Side-chain replacements in a minibinder against an Aliivibrio outer membrane protein

A strand proline, flanked by a phenylalanine and a methionine, stood out in the site on the target, an outer membrane protein beta-barrel domain-containing protein from Aliivibrio. A 63-residue minibinder met this site with three helices and a loop. Every structure and binding verdict here was computed, not measured.

Target: MKRLLPLLLLGATASAQATDTLHQIYIQPSLANLKIDGSHGSALMTQVGYNYHFAPMIAMDLSYYMTASMNDIAMDNDKASATGATIAAKMYFPMSYYGSFYGKFGLNRTNVEYQYKEGNQTLKQEAVSTKPYVAVGTVMKLFPSVTFNVEYQYMPLASDDYISSIGAGVNFMF

Starting binder: EKKLTKRELVERIQFIPMDEFPEKFEELLELVEDYYKDKGDYFEYELAEFSLYFKFFFYFFLL

Backbone model:
Amino acid sequence: MKRLLPLLLLGATASAQATDTLHQIYIQPSLANLKIDGSHGSALMTQVGYNYHFAPMIAMDLSYYMTASMNDIAMDNDKASATGATIAAKMYFPMSYYGSFYGKFGLNRTNVEYQYKEGNQTLKQEAVSTKPYVAVGTVMKLFPSVTFNVEYQYMPLASDDYISSIGAGVNFMF
Amino acid sequence: EKKLTKRELVERIQFIPMDEFPEKFEELLELVEDYYKDKGDYFEYELAEFSLYFKFFFYFFLL
């Protein structure tokens, strides 16, 4: 029965030599501020994503997000929500032994759905845009394969519209 | 002691105090070089090396 330990050590060594890649998946709830057609609102946003490390400190970030319907702070006649997908380059910068900061720069493709009333009917419109976006954040170690991040994100949309958000997430490395 | 996994290399580079990074820059370059010398991944090595130089000059210009 004691022979299993040497085999496990060999297996672990072989696995380490066979895995030259580093991946992450994350979920990141955020509070978003939306400016849509001159109206401002806030909404809860959920973003899930994936990181692939091209190099130790440079990763590709792919994500998908959705917002709840925004609450119009100034007016309350219309509702808007957004969904979208992003691709970005993410670079980490040293900060401390237990945390670092990062920047993201990439593209965001967004579908904004409007709802408004006209008479007794609720009508819907959709608008799609693809624009560059940026994000900055910090990341902290929680456990050996788990980190916590806080991120600010700015995503221009069509015209003068935008989504900005601040959120926090959990990242799982593998 | 230079046979790190990519995760260990990331931890060594990503989680260094800001004020220690310039002092350890050459050590980190050696770690990256040693990690990639037996791998044959020329493109990934160039990116890793570029990212270290970029960060070094980033902190240099902050001063």

Each candidate was made from the baseline, the best design up to that point, and compared with it.

The first candidate combined I13L, F15V and I16T. Binder I13, in helix 1, lay against target M57. In the loop, F15 covered target Y97 through S100 and K141, while I16 made backbone hydrogen bonds with target M95 and S96. With these replacements, engagement was predicted to be impaired, and the start remained the baseline. The binder could not be placed reliably, and no single replacement could be blamed.

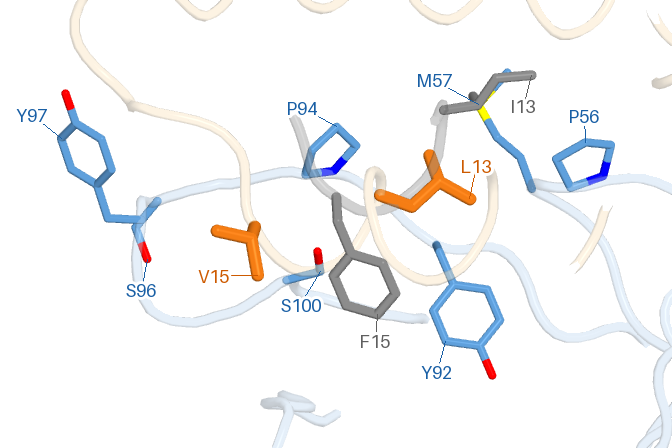
F15V and I13L near target M57, Y97 and S100, with old side chains gray, new ones orange and target residues blue. The close-ups each come from a single predicted structure, whose polar contacts are dashed; some don't hold up in repeat predictions, and the text doesn't count them.

I13R put a long, charged side chain where isoleucine had touched target M57. The calculation returned impaired binding, and the replacement was dropped. No trustworthy pose emerged, perhaps because a charge is costly to bury against methionine.

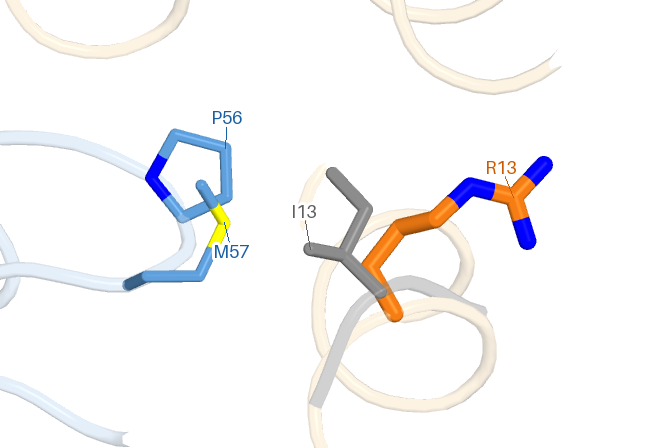
I13R laid onto the baseline pose, beside target P56 and M57.

K55D reversed a charge in helix 3, where the lysine had rested on target M57, F93 and P94 and hydrogen-bonded to the Y92 backbone. Predicted binding improved, and this candidate became the baseline. The aspartate kept target F93 and P94, while binder F58 and Y59 both reached target F101. Removing a long cation from this nonpolar patch may have let the helix settle better.

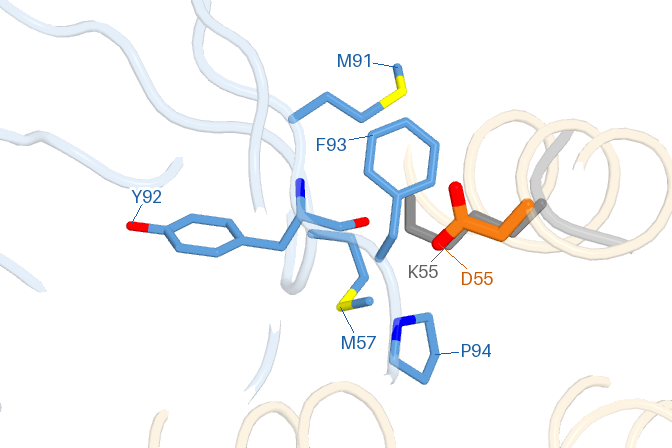
K55D beside target M57, Y92, F93 and P94.

I16V shortened the loop residue whose backbone paired with target M95 and S96. Engagement was expected to be preserved, and the baseline stood. Valine kept the bond to M95 but not to S96, and binder Y59 lost target F101. A smaller branched, nonpolar side chain appeared adequate here.

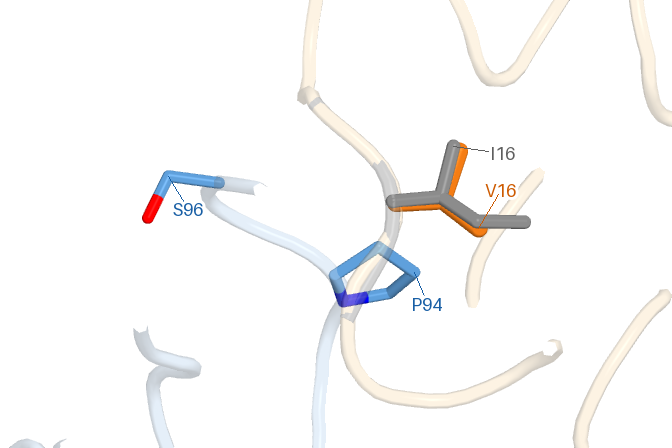
I16V near target P94 and S96.

V10Y, F21V and A48W changed one residue in each helix. V10 had touched target L22 and P56, F21 had touched target P94, and A48 had only grazed target A55 and P56. Modelling gave essentially unaltered binding, so none was kept. The tyrosine added target H53, A55 and M173, with a hydrogen bond to H53. The tryptophan lay on target L22, A55 and P56 and bonded to the target F54 backbone, and the valine still met P94. These gains may have been offset elsewhere, since binder L9 left target P56 and binder E11 lost its salt bridge to target K141.

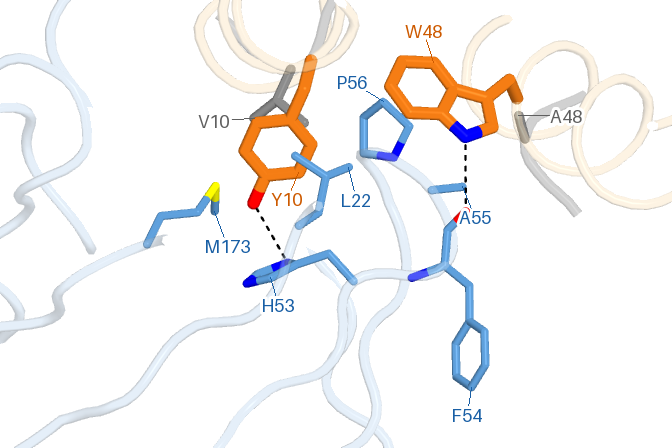
V10Y and A48W among target L22, H53, A55 and P56.

F50N removed a helix 3 ring that had leaned on target M91. Computed binding remained comparable, and the baseline was retained. Asparagine found no lasting partner, which suggested that the ring's contact contributed little.

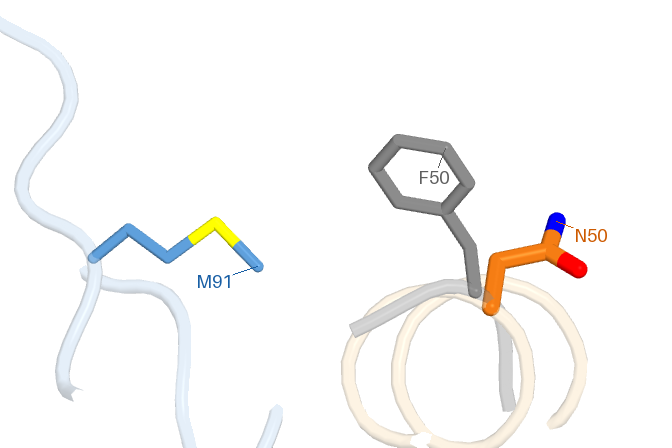
F50N beside target M91.

M18A, L47F and D55F came together. Binder M18 had met target M95 through both packing and a backbone hydrogen bond, L47 had touched target I58, and D55 had touched target F93 and P94. Engagement was predicted to weaken, and the set was discarded. Alanine kept only the backbone bond, and F47 still met I58. F55 spread over target M57 and M91 through P94, but binder F58 and Y59 lost target F101. Bulk at position 55 may have displaced the helix end, though the missing methionine could also have mattered.

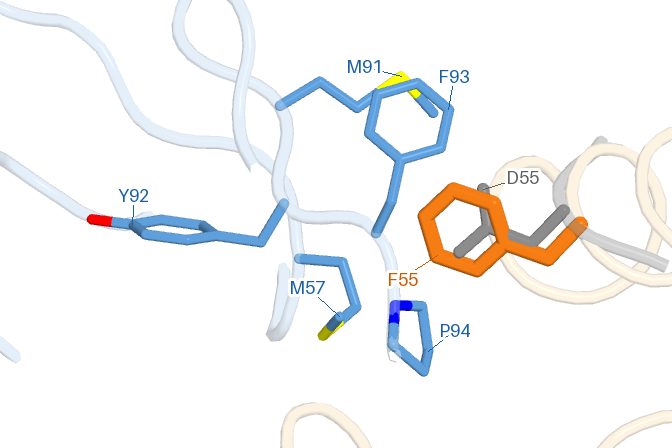
D55F near target M57, F93 and P94, with the old binder laid onto the new pose.

The next candidate carried I16N, D55R and Y59L. I16 had paired with the backbone of target M95 and S96, and D55 had met target F93 and P94. Y59 had touched target P94 and F101 and hydrogen-bonded to the P94 backbone. The model reported greatly impaired binding, leaving the baseline in place. Without a dependable pose, contacts could not explain the loss.

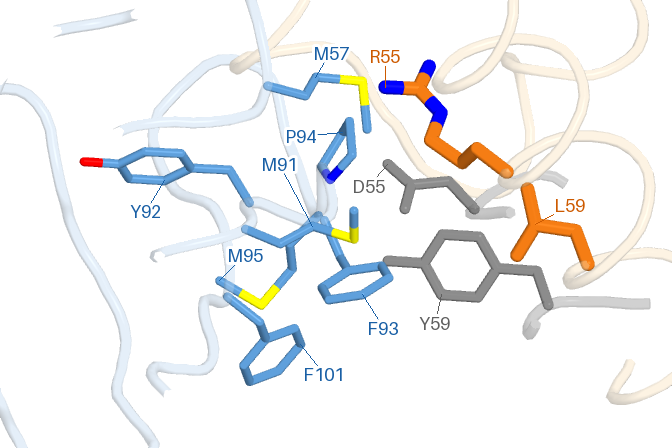
D55R and Y59L near target F93, P94 and F101.

Binder F54Y added a hydroxyl to a helix 3 ring that sat on target M91 and F93. Predicted binding stayed about level, and phenylalanine was kept. Tyrosine held both contacts, added target I58 and bonded to the target M57 backbone. The new bond may only have repaid the cost of taking the hydroxyl out of water.

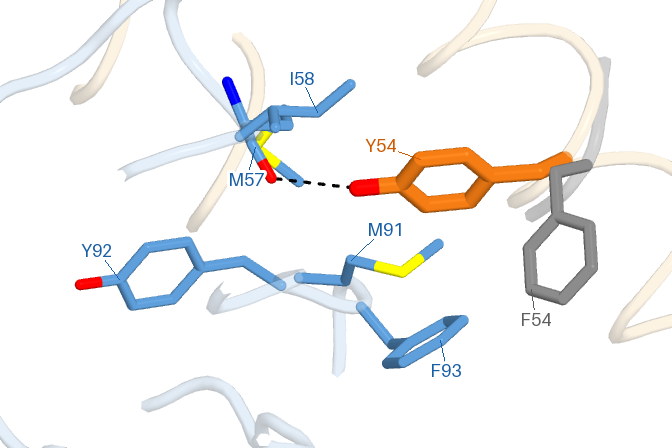
Binder F54Y among target M57, I58, M91 and F93.

I13K placed an amine at the helix 1 position facing target M57. Engagement was expected to be severely impaired, and the replacement was rejected. The complex had no well-defined arrangement. As with arginine, a long, charged chain seemed ill suited to this nonpolar spot.

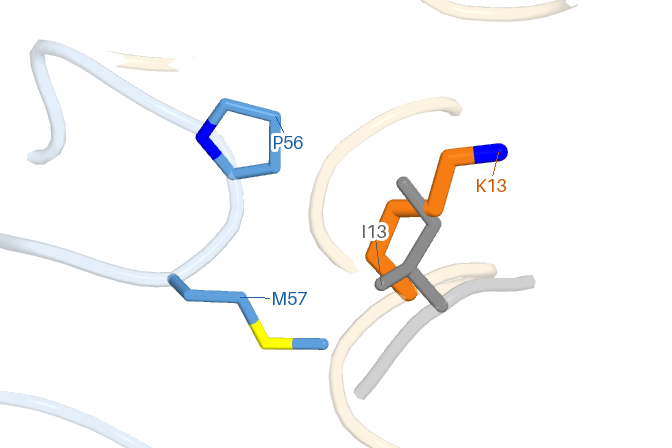
I13K beside target P56 and M57.

P17Y, E20I and Y59V followed. Loop residue P17 had lain against target S96 and Y97, E20 in helix 2 had hydrogen-bonded to Y97, and Y59 had held target P94 and F101. The calculation gave much poorer binding, and nothing was carried forward. The pose was uncertain. Losing the proline's rigidity or either hydrogen-bonding side chain was a plausible cause.

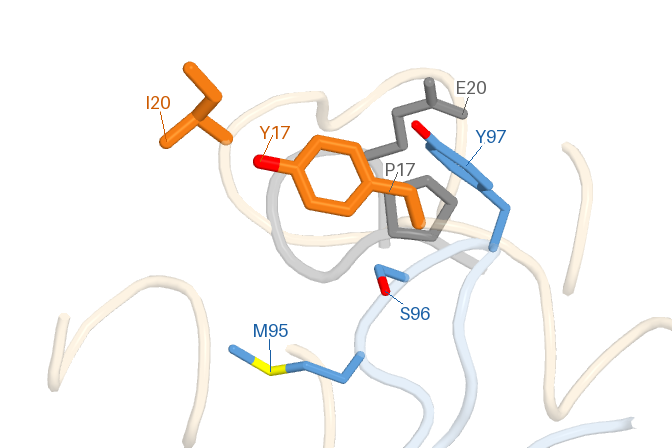
P17Y and E20I near target M95, S96 and Y97.

R7M, E44F and D55S were combined. R7, in helix 1, had hydrogen-bonded to target S145 and the M173 backbone. In helix 3, E44 had touched target F54 and A55, and D55 had touched target F93 and P94. Modelled binding deteriorated sharply, and the baseline held. Methionine met target L22 and M173 without those bonds, phenylalanine kept only target F54, and serine merely brushed its surroundings. Binder Y59 also lost target F101. The missing hydrogen bonds and looser packing may both have contributed.

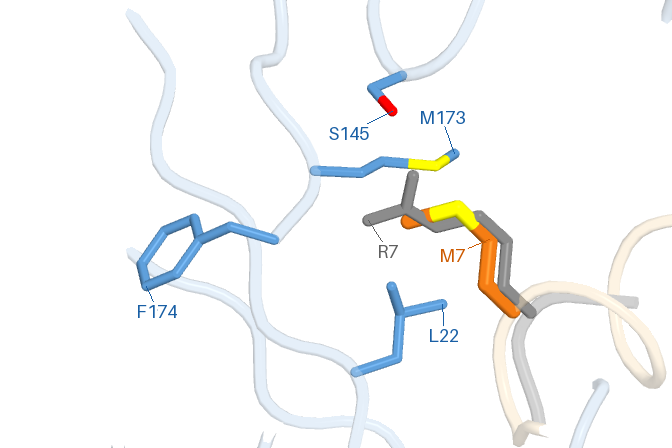
R7M among target L22, S145, M173 and F174.

I13F, F21L and D55F altered the binder's contacts with target M57, with P94, and with F93 and P94, respectively. Engagement was predicted to fall steeply, so the set was dropped. No reliable placement was found, and crowding by the new rings remained only a possibility.

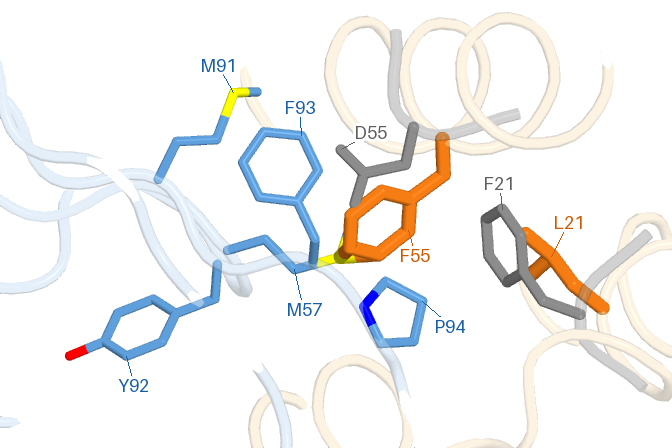
D55F and F21L near target M57, F93 and P94.

Q14W, P17F and Y59F came next. Q14, at the end of helix 1, had fitted among target M57, Y92 and S100. P17 had touched target S96 and Y97, and Y59 had bonded to the target P94 backbone. The model returned strongly impaired binding, and the baseline was unchanged. The pose was unresolved. Every candidate altering binder P17 or Y59 had fared badly, but always with other replacements present.

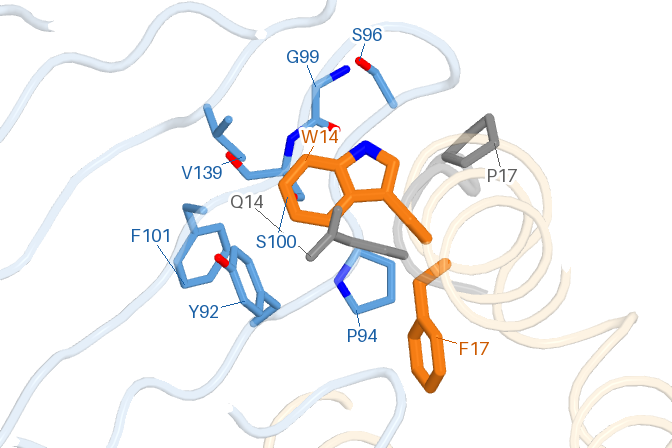
Q14W and P17F laid onto the baseline pose, near target Y92, S96 and S100.

I13F was then made alone, at the contact with target M57. Computed binding deteriorated greatly, and isoleucine stayed. Again the binder had no settled position. Hydrophobicity was apparently not enough, and since arginine, lysine and phenylalanine all reach farther than isoleucine, limited room could explain all three results.

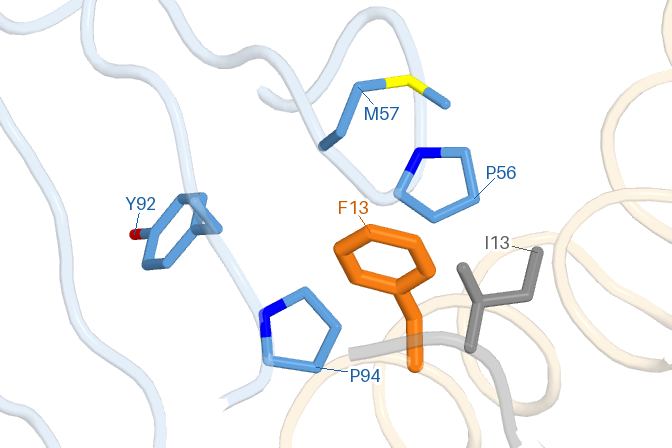
I13F near target P56, M57, Y92 and P94.

E11D was joined by Y36F and K39Y. E11, in helix 1, had lain against target K141 and formed a salt bridge with it. In helix 2, Y36 had skimmed target A55 and P56, and K39 had skimmed target D20. Engagement was predicted to be greatly enhanced, and this candidate became the baseline. Aspartate kept the salt bridge, F36 grazed target F54, and Y39 had no steady partner. Elsewhere, binder K6 and Q14 gained hydrogen bonds to the backbones of target F54 and P56, respectively, and I13 reached P56. Binder I16 lost its bond to target S96, and D55 left target P94. A shorter salt bridge may have drawn helix 1 closer, but no replacement was isolated.

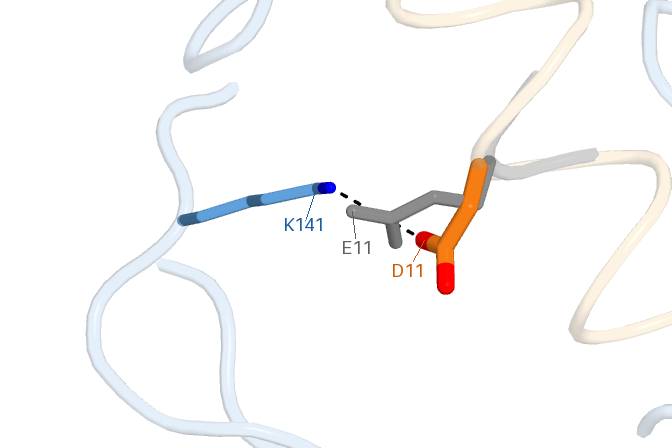
E11D beside target K141.

I16N put an amide at the loop position that now rested on target P94. The calculation showed heavily impaired binding, and the replacement was not kept. Asparagine made backbone bonds with target M95 and S96, but binder Q14 lost its bond to target S100, and binder Y35 and F43 left target D20 and F54. Given that valine had been tolerated, branched, nonpolar character probably mattered more here than backbone pairing.

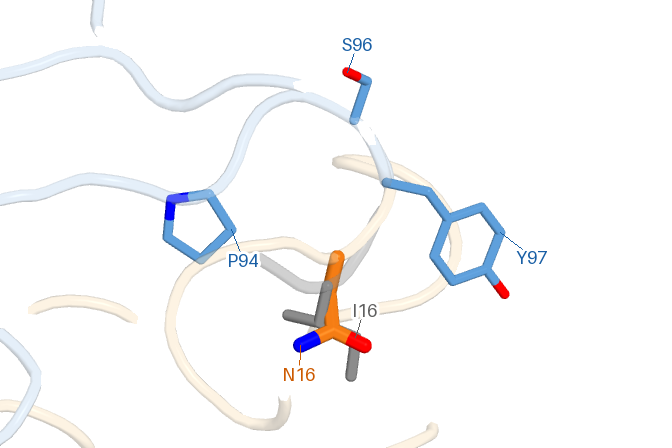
I16N near target P94, S96 and Y97.

The best design carried E11D, Y36F, K39Y and K55D. It was predicted to bind far better than the start, with a confidently modelled interface.

Final binder: EKKLTKRELVDRIQFIPMDEFPEKFEELLELVEDYFKDYGDYFEYELAEFSLYFDFFFYFFLL

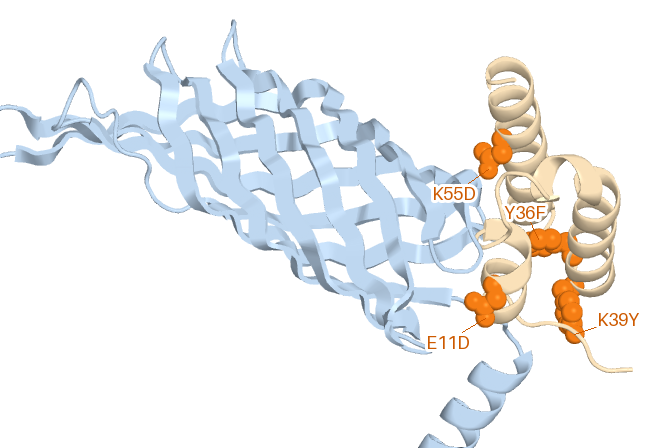
The final complex, with the target pale blue, the binder pale orange and side chains that differ from the start as orange spheres.

Overall, the predictions favored compact, branched, nonpolar side chains at binder position 13, against target P56 and M57, and at position 16, against target P94. They also preferred aspartate to lysine at position 55, beside target F93. Aspartate at position 11, paired with target K141, was favored together with binder F36 and Y39.

Less directly, the combined replacements supported keeping the loop's aromatic F15, rigid P17 and nonpolar M18 along target M95 through S100, as well as the binder's hydrogen-bonding R7, Q14, E20 and Y59. Binder position 54 accepted phenylalanine or tyrosine, and position 50 did not need its ring. The predictions disfavored long or bulky residues at position 13 and asparagine at position 16, and added contacts alone did not reliably improve computed binding.